# Supplementary Note: Interface replacements in a modelled antibody Fv against VP5

## The starting design and how it sat

The target was VP5, in a sequence that may cover only one domain of the protein. The binder was an antibody Fv with a heavy and a light chain, and its residues are numbered sequentially along each chain. Every structure described here was modelled, every statement about binding is a computed prediction, and whether any of these designs truly binds is unknown.

Target, VP5: MKIYTIYDRKGEIMAPPFPAVNNALAIRQFQFLCTRPGSVEQPNTLHDCPEDFALYYIGEFDDKTMKYTENYPATLLSSALDYVSVKE

Starting design, heavy and light chains: VH: EVQLVESGGGLVKPGGSLKLSCAASGFTISDYRMSWVRQTPEKRLEWVAMITPVRGNTYYPDSVKGRFTISRDNAKNTLYLQMSSLRSEDTAMYYCARYLSDQGFDYWGQGTLVTVSA VL: DIQMTQSPASQSASLGESVTITCLASQTILFLLAWYQQKPGKSPQLLIYAAAKLADGVPSRFSGSGSGTKFSFKISSLQAEDFVSYYCQQYDGLPLTFGGGTKLEIK

Predicted complex (target, then binder):
Amino acid sequence: MKIYTIYDRKGEIMAPPFPAVNNALAIRQFQFLCTRPGSVEQPNTLHDCPEDFALYYIGEFDDKTMKYTENYPATLLSSALDYVSVKE
Amino acid sequence: EVQLVESGGGLVKPGGSLKLSCAASGFTISDYRMSWVRQTPEKRLEWVAMITPVRGNTYYPDSVKGRFTISRDNAKNTLYLQMSSLRSEDTAMYYCARYLSDQGFDYWGQGTLVTVSA
Amino acid sequence: DIQMTQSPASQSASLGESVTITCLASQTILFLLAWYQQKPGKSPQLLIYAAAKLADGVPSRFSGSGSGTKFSFKISSLQAEDFVSYYCQQYDGLPLTFGGGTKLEIK
């Protein structure tokens, strides 16, 4: 299975890595996270500060052998800028 | 074959307006991030506008925000840059460029010259 | 904004020599750095992306390295056509920013 992360360029940290079957499903999940509006009780920084967040493919985990094969340098798949509308 | 052809440059006085065009062939512009990048007489490269695939969100640096508008006509496969309130520092060669998120600008047009002079 | 400091601004070299050009970013850009070649009267052309990956069709005498804030671009065994201008560019964040360029001149 392929492994992804969301990088926060202001915090200079990655989100915990997460698996997806392929890039298209990882992108769909990232798009959903970016387009969900936040609230005062539960802010959504991916929506509110989209310039700071991007989705990366970082490697592949074989769940039969437990072997991790890194993808370095990581592949930048998309930015939150692609999905947040400025004219809603 | 991917091709980008800019047009619409010329001489304009400060405060004036100009609209640049970029005709694209060999790919569908709405599938890619498209940008305008300018090169000043001092040979500095400056990004000035971007439009995202599909949704068409637009982004600008502070130096041109509010004065420049990037747009596209998907039926004509053409990118535009509407420039207004032009200043002498906007004098540059303006390039249309295709952007890949994992690579940067992989194709550039030949450029169109904009001169802002009193 | 992420500022890119490219050095040197110009450099002389002879055919067959090697040269190295550097770019410093004002903050980390991970590996999201491209290098462009620009021949006189022409638009820039992509040579290297992701700091070290060669674009399609680019000769292997071109190479790049670095991550974080410090990046290098090297041309080994200089050919006559290599004596042109080179630019780095970060694509980590908006605004997208370029280095000031390096003009490579034949001795």

In the starting model, the heavy chain covered the target stretch Leu81 to Tyr83. Heavy Arg33 formed a salt bridge with target Asp82, and heavy Thr52 packed against the same residue. The side chains of heavy Arg55, Asn57 and Tyr59 hydrogen bonded to target backbone in this stretch, while heavy Ser101 lay against target Leu76.

The light chain covered the neighboring surface. Light Phe31 sat on target Tyr56, Pro73 and Ala74, light Ala50 and Lys53 rested on Pro73, and light Asp92 formed a salt bridge with target Arg9. Replacements were tried one candidate at a time, each made in the best design so far, the current lead.

## Heavy-chain CDR-H1 and CDR-H2 beside Asp82

The first candidate carried one replacement in CDR-H1 of the heavy chain, arginine 33 to lysine. Predicted binding was weaker, so the starting design remained the current lead. Arg33 had paired with target Asp82 through a salt bridge, whereas the model could not place Lys33 with confidence. Lysine keeps the positive charge, so charge alone was probably not enough here; arginine's broader, flatter charged group may suit the site better.

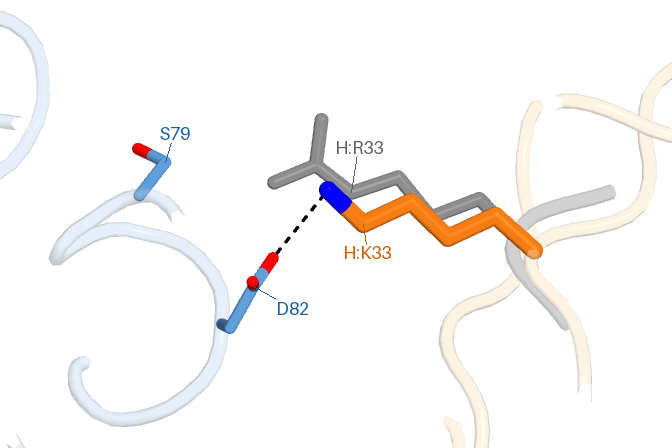
Heavy arginine 33 to lysine, with the old side chain in gray, the new one in orange, and target residues Ser79 and Asp82 in blue. Dashes in these pictures mark polar contacts in a single prediction; the text counts only contacts that most of the models share.

The next candidate changed CDR-H2 of the heavy chain, arginine 55 to valine. The result was a predicted gain, and this design became the current lead. Arg55 had hydrogen bonded to the backbone of target Tyr83; Val55 gave that up and made only slight contact with target Asp82. The contacts therefore do not explain the gain. One possible reason is that a small, uncharged side chain costs less to bury than arginine.

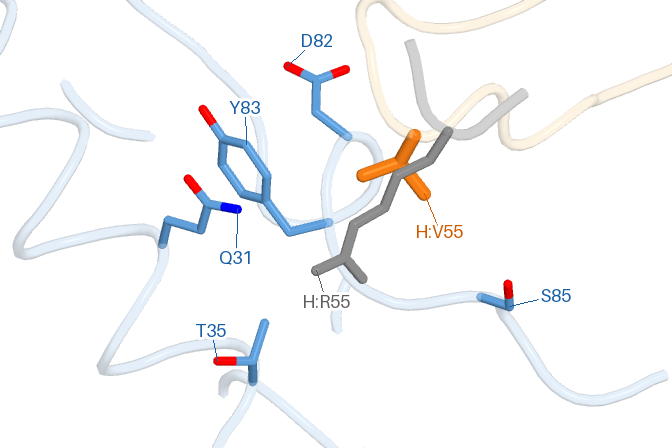
Heavy arginine 55 to valine, shown with target residues Gln31, Thr35, Asp82, Tyr83 and Ser85.

Also in CDR-H2, a candidate carried the heavy-chain replacement threonine 52 to serine. It was expected to hurt binding, and the lead with Val55 was kept. Thr52 had packed against target Asp82, but Ser52 only grazed it. Heavy Tyr59, itself unchanged, also lost a hydrogen bond to the backbone of target Val84. Serine lacks threonine's methyl group, which probably accounts for the thinner packing.

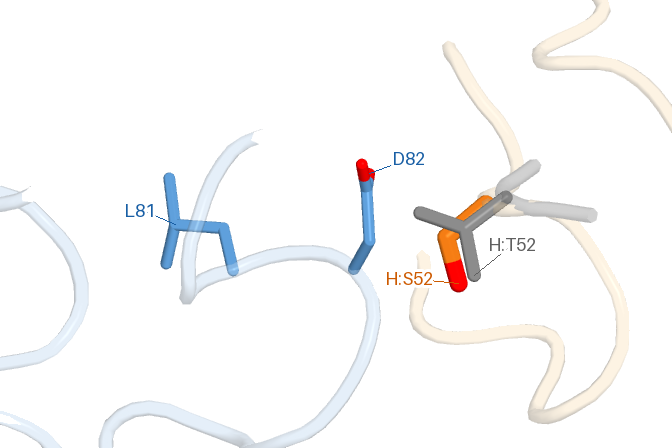
Heavy threonine 52 to serine, shown with target residues Leu81 and Asp82.

## Light-chain loops near Arg9, Leu76 and Pro73

Two light-chain replacements then came together: leucine 32 to asparagine in CDR-L1 and aspartate 92 to tryptophan in CDR-L3. The predicted effect of the pair was negative, and the current lead did not change. Leu32 had packed on target Leu76, and Asp92 had held a salt bridge with target Arg9; neither new side chain settled into a reliable position. Losing a greasy contact and a charge pair would fit the result, but the two replacements cannot be judged separately.

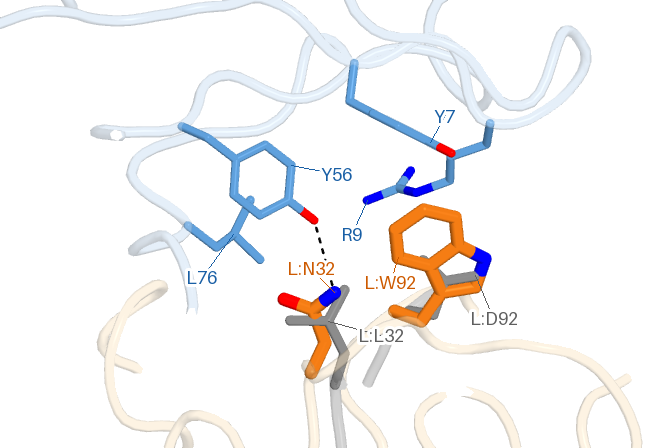
Light leucine 32 to asparagine and aspartate 92 to tryptophan, shown with target residues Tyr7, Arg9, Tyr56 and Leu76.

Another light-chain pair followed, threonine 28 to lysine in CDR-L1 and alanine 50 to valine in CDR-L2. Predicted binding was again weaker, and the candidate was set aside. Val50 still packed on target Pro73, as Ala50 had. Lys28, however, made less contact with target Glu12 than Thr28 did, and heavy Tyr59 lost its hydrogen bond to the Val84 backbone. Lysine's opposite charge to Glu12 brought no visible benefit, and the share of each replacement remains unknown.

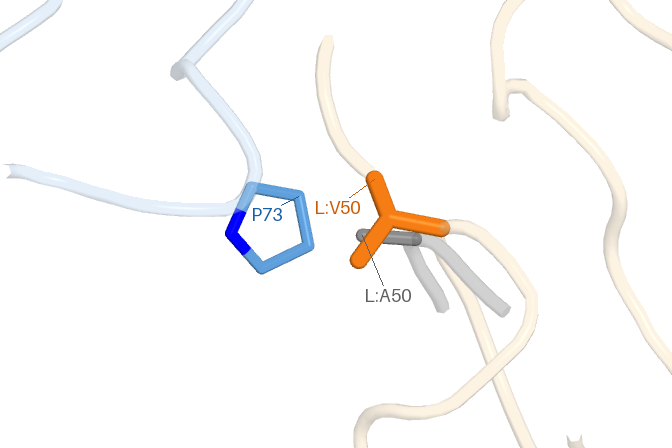
Light alanine 50 to valine, shown with target residue Pro73.

## Heavy Asn57 and the third loops of both chains

In CDR-H2 of the heavy chain, asparagine 57 was replaced by isoleucine. Predicted binding was about the same, and the current lead stayed in place. Asn57 had hydrogen bonded to the backbone of target Leu81 and to Ser85. Ile57 instead packed across target Tyr83, Val84 and Ser85, while light Ala50 lost its packing on Pro73. Greasy contact may roughly have made up for the lost polar contacts.

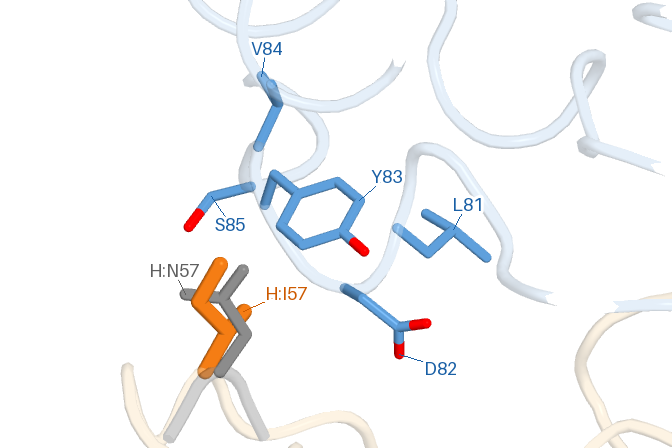
Heavy asparagine 57 to isoleucine, shown with target residues Leu81, Asp82, Tyr83, Val84 and Ser85.

The following candidate combined heavy tyrosine 99 to serine, in CDR-H3, with light glycine 93 to alanine, in CDR-L3. No clear predicted change resulted, so the lead was retained. Position 99 had no steady contact with the target before or after. Ala93 packed on target Arg9, which Gly93 had only brushed, as expected when a side chain is added. Against that, light Ala50 lost its contact with Pro73.

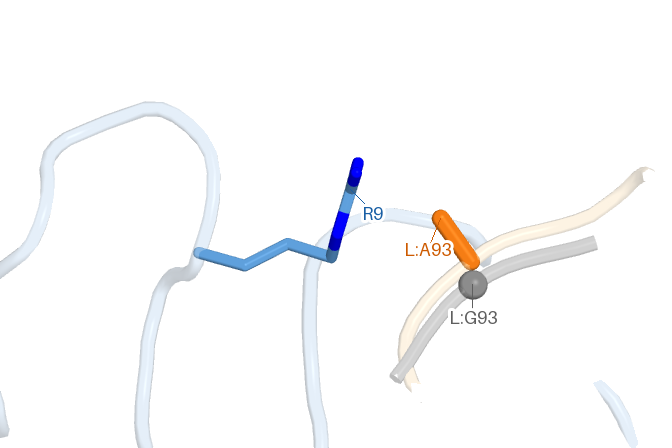
Light glycine 93 to alanine, shown with target residue Arg9.

## Heavy Arg33, Asn57, Tyr59 and Ser101

Arginine 33 of the heavy chain was next replaced by histidine. This was a predicted loss, and the current lead was unchanged. His33 still reached target Asp82, but with a hydrogen bond in place of the salt bridge. Nearby, heavy Thr52 lost its packing on Asp82, and heavy Ser101 lost its contacts with target Leu76. Histidine is mostly uncharged at neutral pH, so a weaker attraction to Asp82 is a reasonable inference.

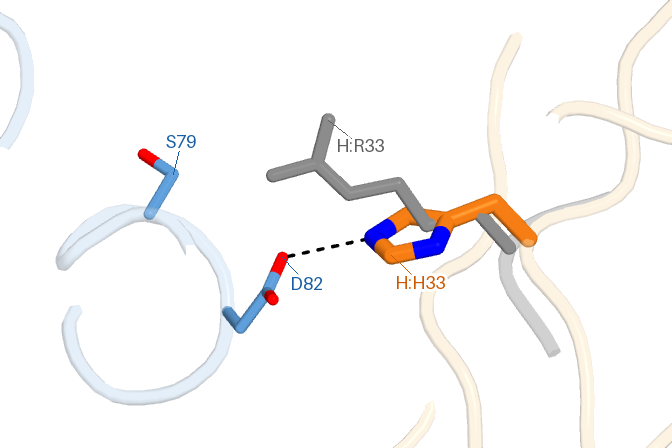
Heavy arginine 33 to histidine, shown with target residues Ser79 and Asp82.

Two CDR-H2 replacements in the heavy chain were then made together, asparagine 57 to aspartate and tyrosine 59 to tryptophan. Predicted binding was far weaker, and the lead was kept. Asn57 had bonded to target Ser85 and the Leu81 backbone; Tyr59 had bonded to the backbone of Leu81 and Val84 while packing on Leu81 and Val86. The model held neither replacement in a dependable position. A new negative charge near Asp82 may have contributed, but the pair cannot be untangled.

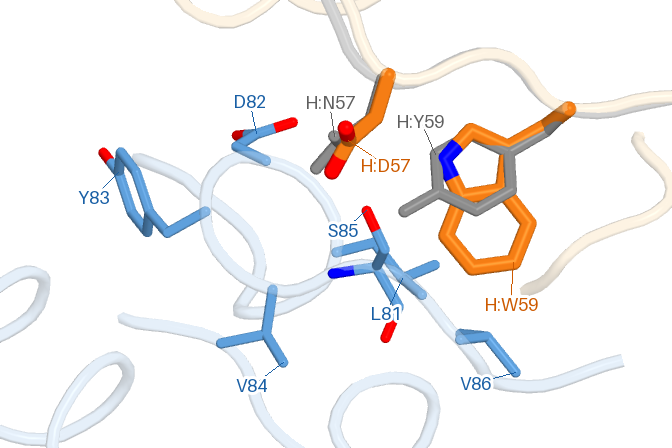
Heavy asparagine 57 to aspartate and tyrosine 59 to tryptophan, laid onto the earlier design's pose, with target residues Leu81, Asp82, Tyr83, Val84, Ser85 and Val86.

In CDR-H3, the heavy-chain replacement was serine 101 to aspartate. It was expected to hurt, and the candidate was not carried forward. Ser101 had hydrogen bonded to the backbone of target Leu76 and Leu77 and packed on Leu76. Asp101 instead placed a negative charge close to target Asp82, and repulsion between the two is the likely problem. Heavy Asp102 also lost its packing on target Thr75, as did light Leu32 on Leu76.

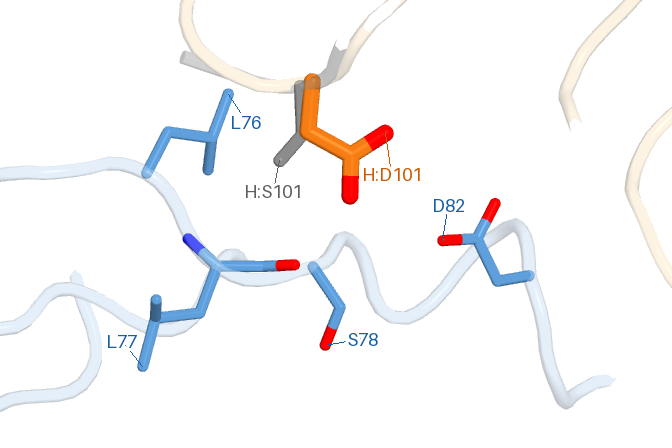
Heavy serine 101 to aspartate, shown with target residues Leu76, Leu77, Ser78 and Asp82.

## Heavy Thr52 against Asp82

Threonine 52 of the heavy chain was replaced by isoleucine. The predicted loss was large, leaving the lead as it was. Thr52 had packed on target Asp82, while Ile52 found no trustworthy placement. Isoleucine is larger than threonine and has no hydroxyl, so both its bulk and its greasy character could be at odds with a charged neighbor.

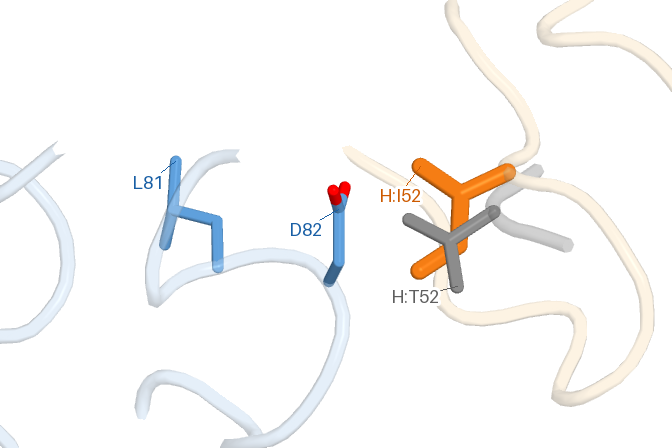
Heavy threonine 52 to isoleucine, shown with target residues Leu81 and Asp82.

The same heavy-chain residue, threonine 52, was then replaced by alanine. Predicted binding was weaker, though not drastically so, and the current lead held. Ala52 made only marginal contact with target Asp82, where Thr52 had packed. Alanine is smaller and lacks the hydroxyl, which probably left the contact too thin.

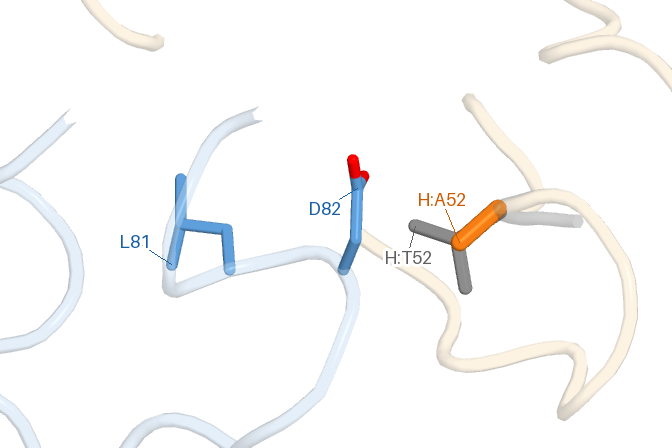
Heavy threonine 52 to alanine, shown with target residues Leu81 and Asp82.

## Light CDR-L2 beside Pro73

In CDR-L2 of the light chain, alanine 52 was replaced by glutamine. The predicted effect was positive, and this design became the current lead, now carrying heavy Val55 and light Gln52. Ala52 had made no steady contact with the target, whereas Gln52 packed on target Pro73. The longer side chain probably reached a surface that alanine could not.

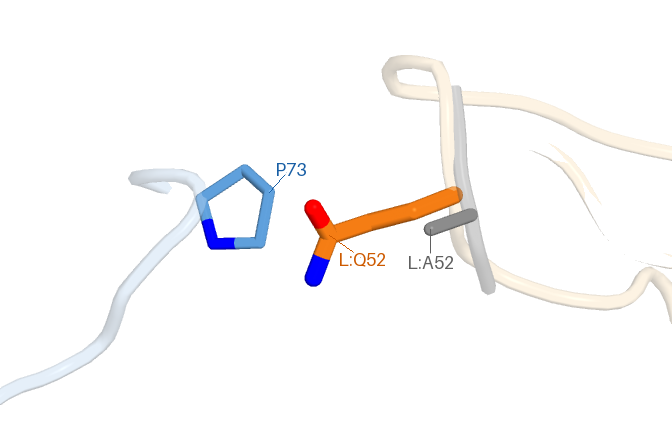
Light alanine 52 to glutamine, shown with target residue Pro73.

## CDR-H2 and CDR-L3 together

A candidate with one replacement in each chain paired heavy threonine 52 to aspartate with light aspartate 92 to glycine. Predicted binding was far weaker, and the lead with Gln52 remained. Thr52 had packed on target Asp82, and Asp92 had both packed on and formed a salt bridge with target Arg9; the model gave no firm position to either new residue. The charges suggest a double cost, with a negative group added near Asp82 and another removed near Arg9, but the shares are unknown.

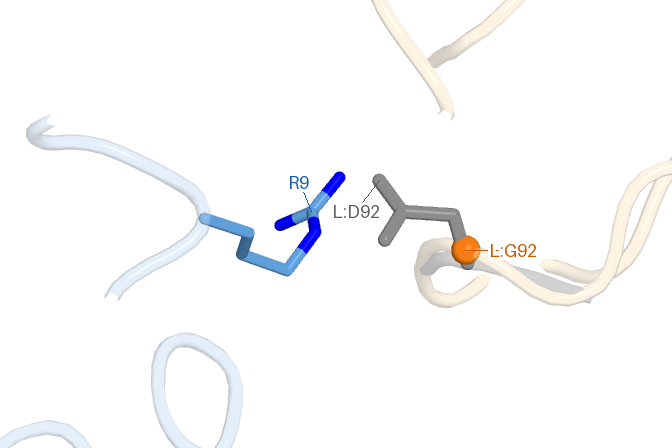
Light aspartate 92 to glycine, laid onto the earlier design's pose, with target residue Arg9.

Next, heavy tyrosine 59 to glutamine, in CDR-H2, was joined with light glycine 93 to leucine, in CDR-L3. Together they gave a predicted gain, and the design became the current lead. Gln59 barely met target Leu81, which Tyr59 had packed on and bonded to through its backbone. Leu93 packed on target Arg9, probably because it offered more surface than glycine. Elsewhere, heavy Val54 and Val55 now packed on target Tyr83, and Val55 formed a backbone-to-backbone hydrogen bond with Asp82, while light Thr28 lost Glu12. Neither replacement can claim the gain alone.

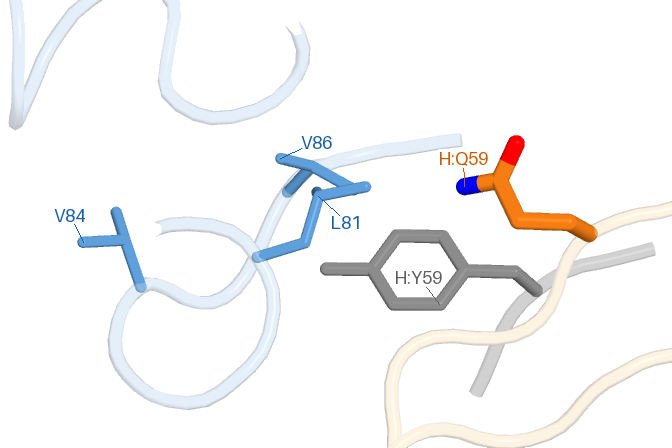
Heavy tyrosine 59 to glutamine, shown with target residues Leu81, Val84 and Val86.

## Heavy Arg33, heavy Val55 and light Asp92

Heavy arginine 33 to lysine was tried again, now in the newer lead. The predicted loss was large, and the lead stood. The salt bridge between Arg33 and target Asp82 gave way to faint contact between Lys33 and target Ser79 and Asp82. As before, a positive charge by itself did not appear to replace arginine.

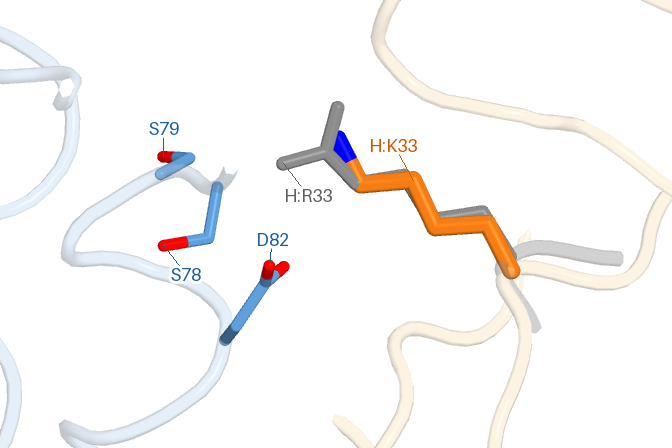
Heavy arginine 33 to lysine, shown with target residues Ser78, Ser79 and Asp82.

In CDR-L3, light aspartate 92 to tryptophan was tested by itself. Binding was predicted to be far weaker, and the replacement was not kept. Asp92 had only lightly touched target Arg9 in this lead. Trp92 packed on target Tyr7 and Arg9, and its backbone hydrogen bonded to Arg9, yet heavy Val55 lost its backbone bond with Asp82. The added contacts do not explain so large a loss; removing a negative charge near Arg9 may be part of it.

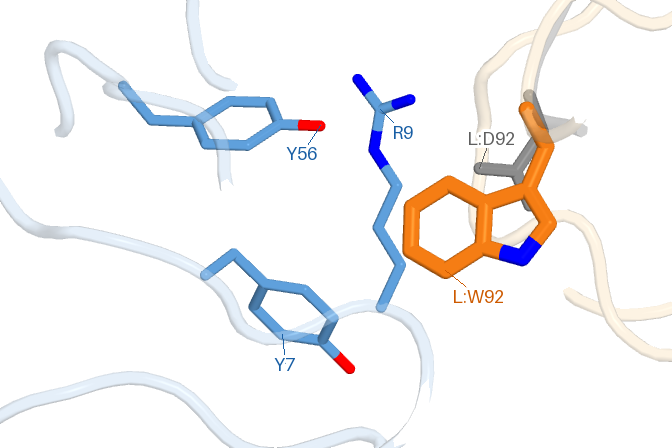
Light aspartate 92 to tryptophan, shown with target residues Tyr7, Arg9 and Tyr56.

A further candidate put heavy valine 55 to arginine alongside light aspartate 92 to tryptophan. Predicted binding was far weaker, and the lead was unchanged. Val55 had packed on target Tyr83 and bonded to Asp82 through its backbone, but Arg55 and Trp92 both lacked a clear position. Since Trp92 alone had already been predicted to be very costly, this result says little about Arg55.

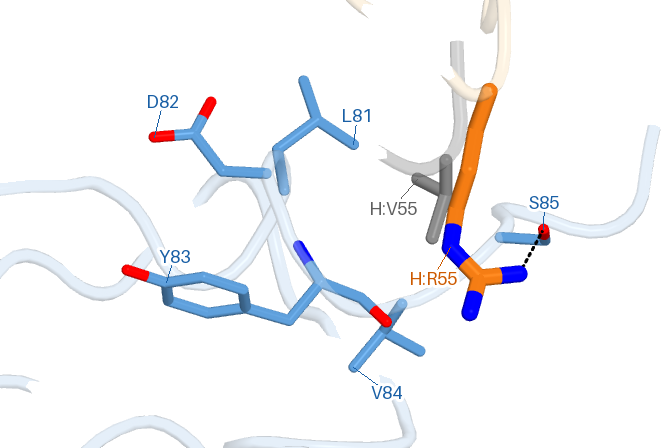
Heavy valine 55 to arginine, shown with target residues Leu81, Asp82, Tyr83, Val84 and Ser85.

## The final design

The best design overall was the one carrying heavy Val55 and Gln59 with light Gln52 and Leu93. Its predicted binding was far stronger than that of the starting design, although its modelled interface was only moderately confident.

Final design, heavy and light chains: VH: EVQLVESGGGLVKPGGSLKLSCAASGFTISDYRMSWVRQTPEKRLEWVAMITPVVGNTQYPDSVKGRFTISRDNAKNTLYLQMSSLRSEDTAMYYCARYLSDQGFDYWGQGTLVTVSA VL: DIQMTQSPASQSASLGESVTITCLASQTILFLLAWYQQKPGKSPQLLIYAAQKLADGVPSRFSGSGSGTKFSFKISSLQAEDFVSYYCQQYDLLPLTFGGGTKLEIK

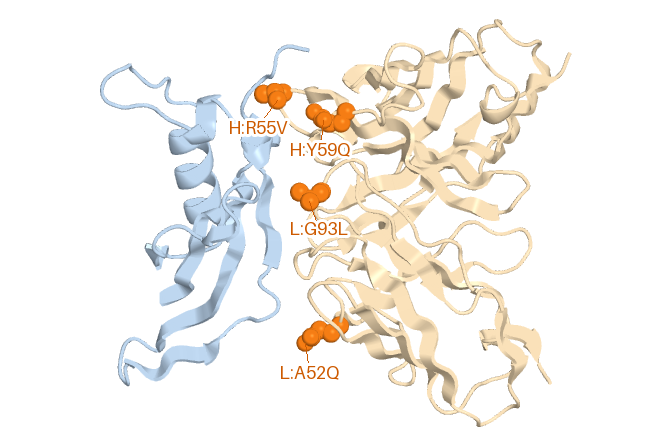
The whole final complex, with the target in pale blue, the binder in pale orange, and the side chains that differ from the start as orange spheres.

## What this target wants from a binder

The predictions favored a heavy chain built around target Asp82. Position 33 called for arginine: lysine was worse in two different leads, and histidine was worse in one. Position 52 favored threonine, with its modest size and mixed character. Serine and alanine were predicted to be worse and isoleucine much worse; aspartate also fared very badly, though alongside a light-chain replacement. Negative charge near Asp82 is best avoided, as the result for aspartate at heavy 101 suggests most directly. Small, polar serine was preferred there.

Around target Tyr83, valine at heavy 55 was predicted to be better than arginine. Heavy 57 tolerated either asparagine or isoleucine, while aspartate was tried only in a poor pair. Glutamine at heavy 59 belonged to a winning pair, so its own value is unproven.

On the light chain, the predictions favored side chains that cover target Pro73, including a glutamine at position 52 long enough to reach it. Near target Arg9, aspartate at 92 was worth keeping even when its modelled contact was slight, and tryptophan there was predicted to be costly despite touching more of the target. Leucine at 93 added packing on Arg9, but its benefit was seen only together with heavy Gln59. More contact, then, did not reliably mean stronger predicted binding; charge and fit at each position mattered too.